Engineer: One glutamate on a strand of the target, a DUF6908 domain-containing protein from Alistipes, has both chains of an antibody Fv gathered around it.

The target reads: MKKASEILRGLLALQTTKVDRSDGTYMPVHIEIIEKTDKYDHISLAHYGQQNGDAMRDPEMIIALHKESQQFIPYYYRNDYMGMEQYSVRWTNEGILLNRRLQADHTTFANRWLRNIATQQHLL

The starting Fv reads: VH: EVQLQQSGVELVRAGSSVKMSCKASGYTFTRGDINWVKQRPGQGLEWIGYNYIRYDLVTYNEKFKGKTTLTVDKSSNTAYMQLRSLTSEDSAVYFCAREYRVGGRGGMDYWGQGTTLTVSS VL: DIQMTQIPSSLSASLGDRVSISCRASQDISNQLNWYQQKPDGTIKLLIYFASSLQSGVPSRFSGSGSGTDYSLTISNLEQEDIATYFCQQYLMYPYTFGGGTKLEIK

Backbone model:
Amino acid sequence: MKKASEILRGLLALQTTKVDRSDGTYMPVHIEIIEKTDKYDHISLAHYGQQNGDAMRDPEMIIALHKESQQFIPYYYRNDYMGMEQYSVRWTNEGILLNRRLQADHTTFANRWLRNIATQQHLL
Amino acid sequence: EVQLQQSGVELVRAGSSVKMSCKASGYTFTRGDINWVKQRPGQGLEWIGYNYIRYDLVTYNEKFKGKTTLTVDKSSNTAYMQLRSLTSEDSAVYFCAREYRVGGRGGMDYWGQGTTLTVSS
Amino acid sequence: DIQMTQIPSSLSASLGDRVSISCRASQDISNQLNWYQQKPDGTIKLLIYFASSLQSGVPSRFSGSGSGTDYSLTISNLEQEDIATYFCQQYLMYPYTFGGGTKLEIK
């Protein structure tokens, strides 16, 4: 079974912003590097649903990938159906701030979500 | 430097529509979101919604969903807000503001100068 | 919707003073709170994000604190340029909501 970070790197290696390998059975995966810093690539990962013709994030996460170690840090979660967004890690001028419990929840969710994506999109 | 340049003062008749603009520069437009905020004279701030630029999505405050339409033109780095069925209650200053979420931020870090709308009978 | 209650609605102080503005949310917002400054000419800028993080280019005499439902903005060593209206804003749930504002004047 692939690790979530390996799945994320595999998605990035496809060099496309939309991955759809499921014959319409599953939602396409949207992925993009949205910012590069000295230490991190910041990646947006999203599924989109529909409500009355409007696309709905279900969900979006932003994940920091540490360039040197390749460890991944999910830190943003957004769900348009719930009308909420969450931030578990902050990079500030004074350093990195962390909500430990929420960050652990984001990591747990991201691990499951990426493993489901790998199955659904045939990313063996 | 990040800049948001808004269209000029609008004087319009009640019952009509108006479309105002917010032109962004100094950053990659698709990597920030554009919020819209209403301020009536002498009053506080009220969030209307935002454009999620990268995928052409909109999130509305339900209060404004029947009143407003938020759109973008990526080729000109411009966000638009259309207000319809104007009444005197729509007379206000309307701001656009960027929200750039990288690094776990949140918050409208750069604001346009505002567009003043006056609705006359 | 999350209501944001901001006190006081207006404040008069002297140059060099230390003042605090209070902002209370109707529910726990997990430090997802911003502070904005609106100058008399109408221009708005972000001062503080995530309750306590100082935006780049903002003087260090501004600071934010609080958690849960109760938050504050503190301005130490007031300067003439600090004449403005100050707003808090939560960003945990849509719609984003603002406090009613605090108008600061220098006597």

Analyst: That is Glu85, met by VH Arg101 and by VL Tyr94 and Tyr96. Numbering is sequential along each chain, and residues without a VH or VL label are the target's. All structures and effects here come from computation, with no experimental measurement.

Engineer: The first trial is VH G103F, in CDR-H3. The glycine's backbone hydrogen-bonds to Tyr75 and Trp91. What happens?

Analyst: Computed binding goes up. The backbone bonds stay, and the ring settles against Glu35, Thr37, His42 and Trp91, probably covering surface that glycine leaves bare. This becomes the parent sequence.

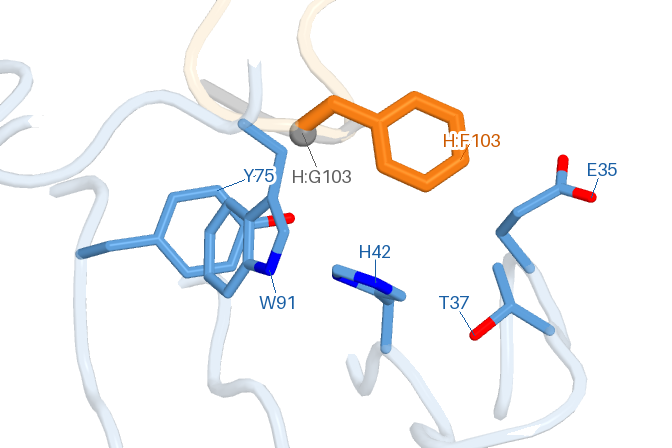
VH G103F near Glu35, Thr37, His42, Tyr75 and Trp91, with the old residue gray, the new one orange and the target's residues blue. In every panel, a dashed line is a polar contact in that particular model; the discussion ignores those that don't recur across predictions.

Engineer: What about VH R105M + VL L92N? The arginine hydrogen-bonds to the backbone of Trp91, and the leucine pairs backbone to backbone with Glu85.

Analyst: Computed binding goes down sharply, and the parent stays. No reliable pose emerges. Methionine cannot replace the arginine's side-chain bond, but the two replacements cannot be judged separately here.

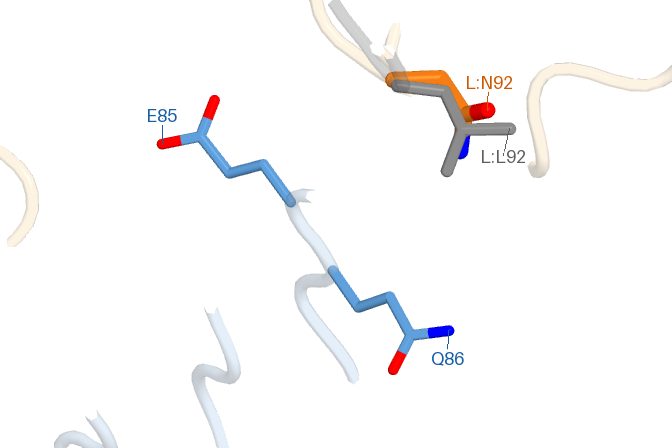
VL L92N beside Glu85 and Gln86.

Engineer: And VL S30N? That CDR-L1 serine has no lasting contact with the target.

Analyst: Computed binding is about level, so the replacement is set aside. The asparagine reaches Asn99, but a hydrogen bond at the rim may be worth little more than the bonds to water it displaces.

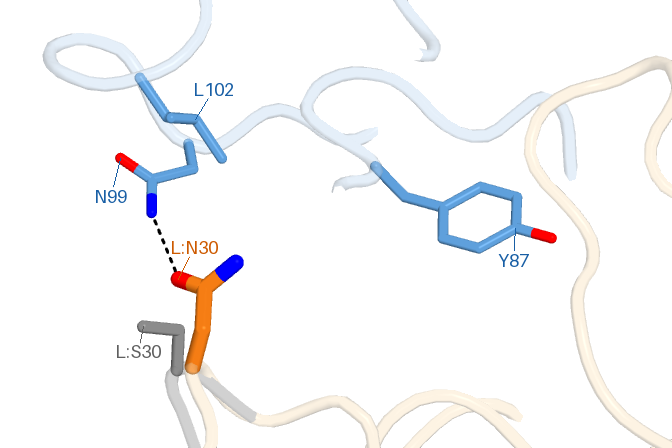
VL S30N with Tyr87, Asn99 and Leu102.

Engineer: Suppose VH R105Q alone replaces the arginine that bonds to Trp91.

Analyst: Down goes computed binding, by a wide margin. Glutamine only grazes Tyr87. It can donate hydrogen bonds, but it is shorter and uncharged, so reach or charge may matter.

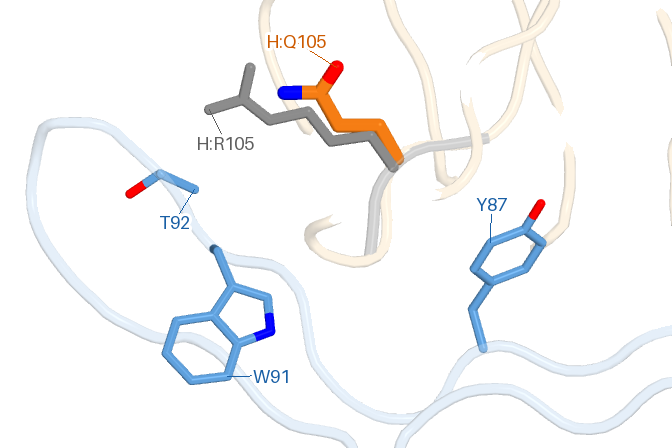
VH R105Q near Tyr87, Trp91 and Thr92.

Engineer: Next is VL Y94R, in CDR-L3. The tyrosine lies against Arg78 and Gly83, hydrogen-bonding to the former and, through its backbone, to the latter.

Analyst: Computed binding goes down. The arginine forms a salt bridge with Asp80 but sits close to Arg57 and Arg78, and VL Tyr96 loses its packing on Glu85. Repulsion plausibly outweighs the new ion pair.

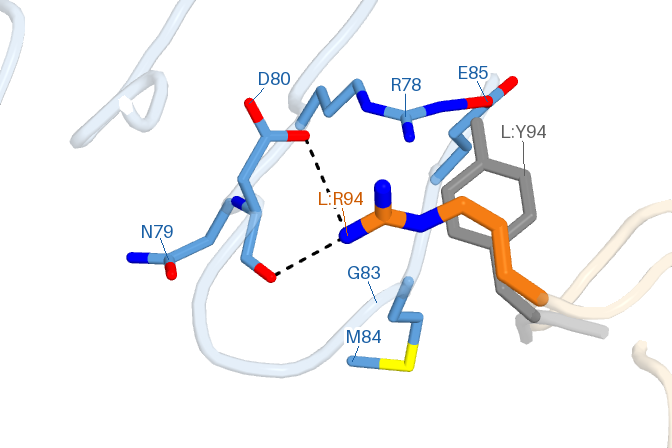
VL Y94R among Arg78, Asn79, Asp80, Gly83, Met84 and Glu85.

Engineer: How does VH R105V fare, again in place of the arginine bonded to Trp91?

Analyst: There is a large drop in computed binding, and the model finds no dependable pose. Valine's short, nonpolar side chain cannot supply that bond, which may be the reason.

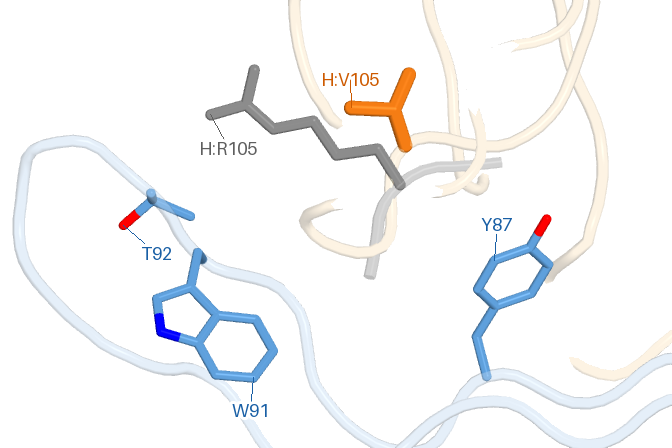
VH R105V with Tyr87, Trp91 and Thr92.

Engineer: Now VH Y55R + VL S30N. The CDR-H2 tyrosine rests on His30 and Tyr48, while the serine has no steady partner.

Analyst: With this pair computed binding goes up, and both enter the parent sequence. VH Arg55 makes a salt bridge with Glu32 and hydrogen-bonds to Ser44 and Tyr48, while VL Asn30 again finds Asn99. Since VL S30N alone changes little, the gain probably comes from the arginine matching this acidic, hydroxyl-bearing patch.

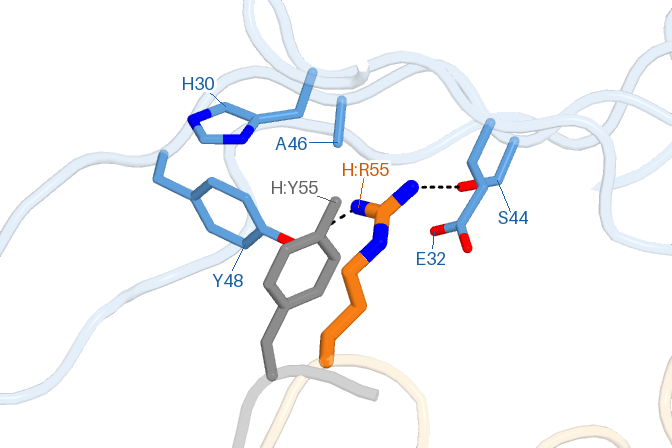
VH Y55R facing His30, Glu32, Ser44, Ala46 and Tyr48.

Engineer: What does VH V102R do? The CDR-H3 valine nestles against Ile34, Glu35 and His42.

Analyst: It takes computed binding down steeply. The arginine touches Ile34 and Glu35 and bonds to the Ile34 backbone, but forms no salt bridge. The His42 contact goes, as does VH Arg54's packing on Ile34. This spot seems to suit a compact, nonpolar side chain.

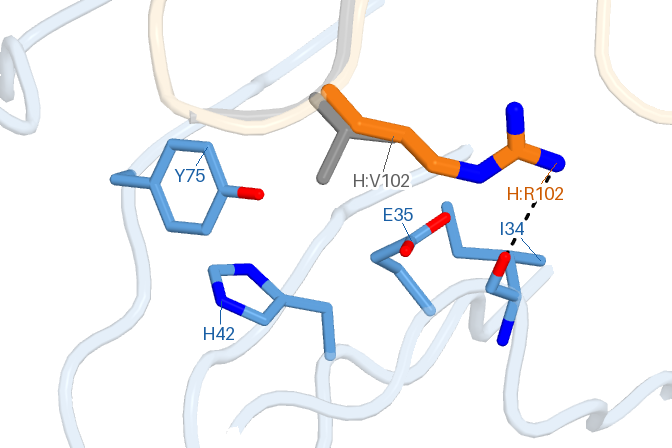
VH V102R near Ile34, Glu35, His42 and Tyr75.

Engineer: And VH R105D, reversing the charge of the residue that bonds to Trp91?

Analyst: Computed binding goes far down. Aspartate merely brushes Trp91 and cannot donate a hydrogen bond to a backbone carbonyl. Methionine, glutamine, valine and aspartate designs all fare badly, suggesting a need for arginine's long, positively charged donor.

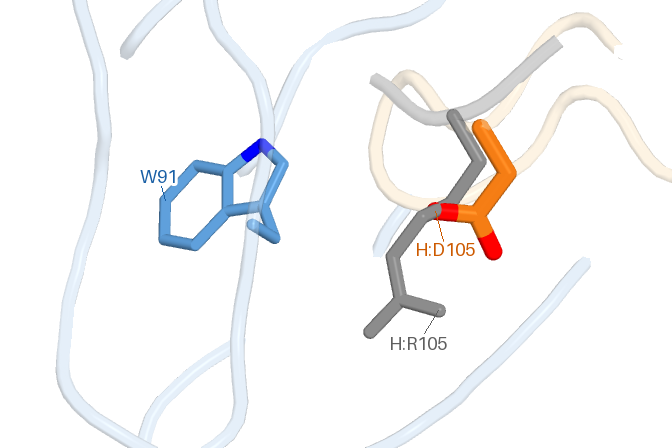
VH R105D beside Trp91.

Engineer: Take VH R55I + VL Q32L. The arginine engages Glu32, Ser44 and Tyr48. The glutamine lies on Gln86 and Tyr87 and hydrogen-bonds to the backbone of Glu85 and Tyr87.

Analyst: Computed binding goes down, so neither is kept. Isoleucine just rests on Tyr48 and leucine on Glu85, while VH Arg31 lets go of Glu35 and VH Tyr52 of Glu60. Lost polar bonds are the likely cost, though each replacement's share is unknown.

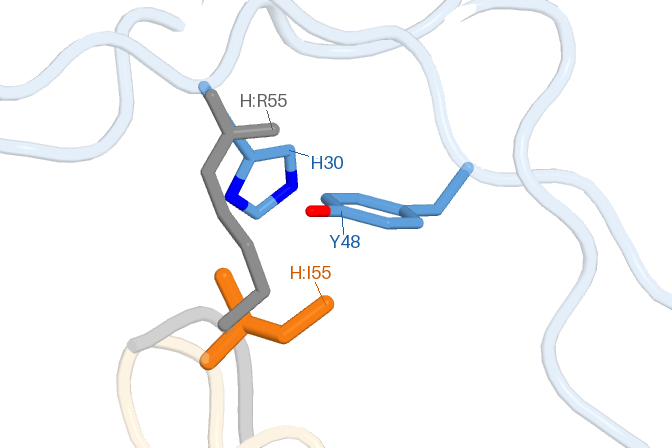
VH R55I near His30 and Tyr48, with the old binder laid onto the new pose.

Engineer: What of VH R101P + VL L92I? The arginine lies on Tyr76 and Tyr87 and forms a salt bridge with Glu85, whose backbone pairs with the leucine's.

Analyst: Together they send computed binding down. Isoleucine preserves the backbone bond, and proline touches Ile62, Tyr76 and Tyr87, but the salt bridge is gone. That loss is a plausible cause, although this trial doesn't isolate it.

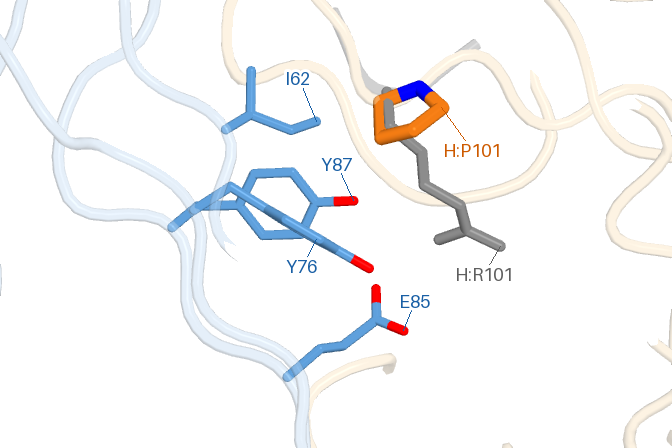
VH R101P with Ile62, Tyr76, Glu85 and Tyr87.

Engineer: Then VH G104Q. This glycine only skims Tyr75, Tyr87, Val89, Arg90 and Trp91.

Analyst: Computed binding goes down heavily. Glutamine lies against Arg90, but neighboring VH Phe103 loses its backbone bonds to Tyr75 and Trp91. The loop probably needs glycine's small size or unusual backbone angles to sit this close.

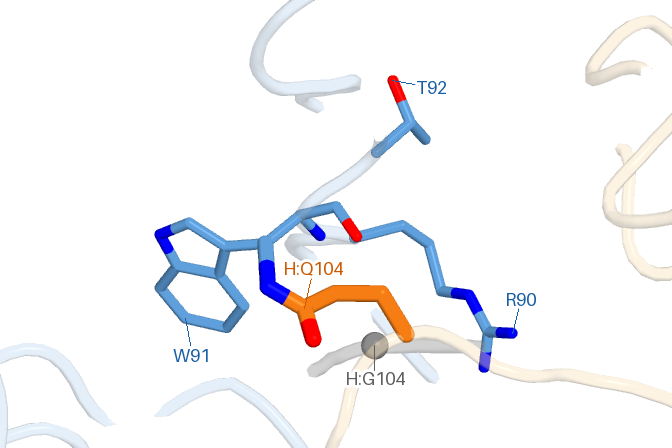
VH G104Q near Arg90, Trp91 and Thr92, with the old binder laid onto the new pose.

Engineer: In CDR-L2, VL Ser53 hydrogen-bonds to Arg90. How does VL S53Q compare?

Analyst: Against the parent, computed binding goes down. Glutamine loses the bond and makes only glancing contact with Arg90, Thr92 and Leu97. The short hydroxyl seems better placed than a longer amide.

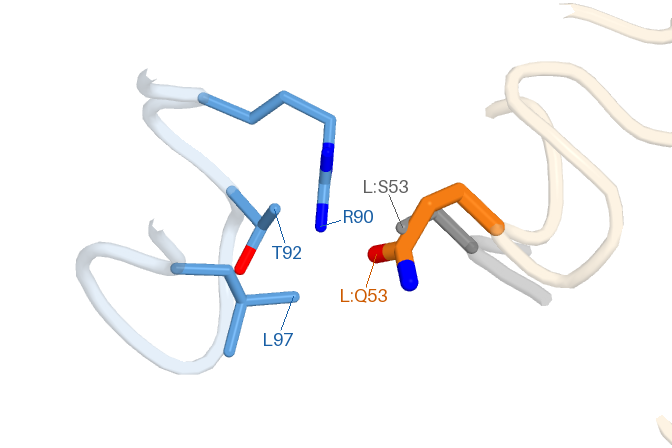
VL S53Q with Arg90, Thr92 and Leu97.

Engineer: VH F103G restores the glycine, removing the ring from Glu35, Thr37, His42 and Trp91. What follows?

Analyst: Computed binding hardly moves, and the parent keeps phenylalanine. The backbone bonds to Tyr75 and Trp91 survive. The ring's earlier benefit doesn't show in this background, and the contacts don't explain why.

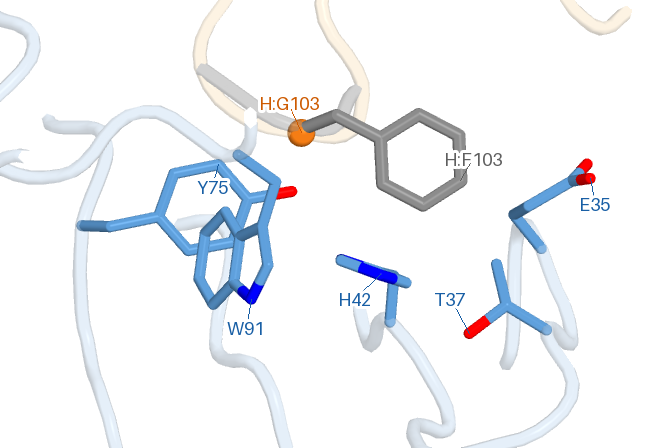
VH F103G near Glu35, Thr37, His42, Tyr75 and Trp91.

Engineer: Consider VH L57M. The CDR-H2 leucine sits against Tyr48, Ala55 and Arg57.

Analyst: Computed binding goes up, giving a new parent sequence. Methionine touches the same residues, while VH Arg101 takes over packing on Arg78 from VL Tyr94. A flexible, unbranched side chain may fit more comfortably, but the contacts offer no clear reason.

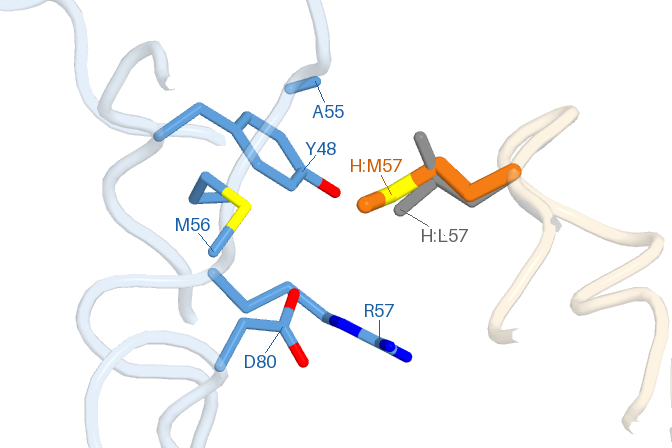
VH L57M with Tyr48, Ala55, Met56, Arg57 and Asp80.

Engineer: And VH R101Y? The arginine now lies on Tyr76 and Arg78, near the latter's like charge, and keeps its salt bridge with Glu85.

Analyst: Computed binding goes down a long way. Tyrosine touches Ile62, Tyr76 and Tyr87, as proline does, and likewise gives up the salt bridge. Pairing with Glu85 appears to matter more than added packing or relief from Arg78.

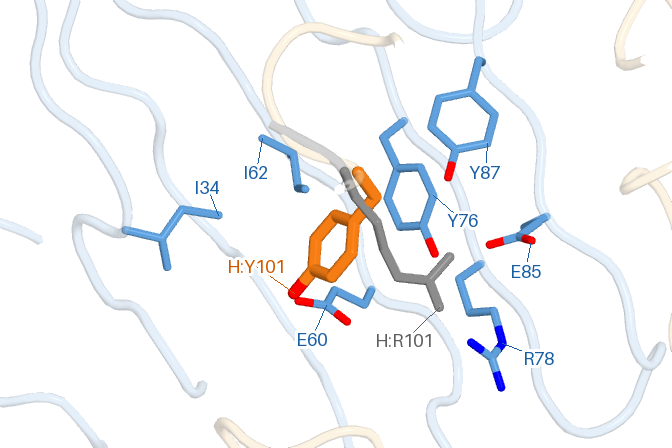
VH R101Y among Ile34, Glu60, Ile62, Tyr76, Arg78, Glu85 and Tyr87.

Engineer: Which design comes out best?

Analyst: The one carrying VH Y55R + L57M + G103F and VL S30N. Its computed binding is far above the start's, and its interface is predicted with confidence.

Its sequence is: VH: EVQLQQSGVELVRAGSSVKMSCKASGYTFTRGDINWVKQRPGQGLEWIGYNYIRRDMVTYNEKFKGKTTLTVDKSSNTAYMQLRSLTSEDSAVYFCAREYRVFGRGGMDYWGQGTTLTVSS VL: DIQMTQIPSSLSASLGDRVSISCRASQDINNQLNWYQQKPDGTIKLLIYFASSLQSGVPSRFSGSGSGTDYSLTISNLEQEDIATYFCQQYLMYPYTFGGGTKLEIK

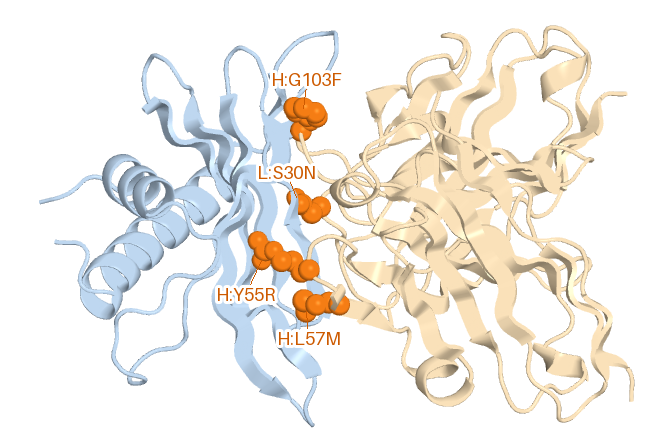
The final complex, with the target pale blue, the binder pale orange and side chains that differ from the start as orange spheres.

Engineer: So what does this target want?

Analyst: The predictions favor arginine at VH 101 to pair with Glu85, with tyrosines at VL 94 and 96 and, less certainly, glutamine at VL 32 around it. In CDR-H3 they also favor compact valine at 102, glycine at 104 and arginine at 105, although the final model shows that last residue bonding through its backbone to Tyr87 instead of reaching Trp91. At VH 103, the backbone bonds to Tyr75 and Trp91 seem more important than the ring.

Elsewhere they favor arginine at VH 55 facing Glu32, methionine at VH 57 against Tyr48, and serine at VL 53 for Arg90. They disfavor extra positive charge at VL 94 beside Arg57 and Arg78, larger side chains at VH 102 and 104, and trading the salt bridges to Glu85 or Glu32 for packing alone.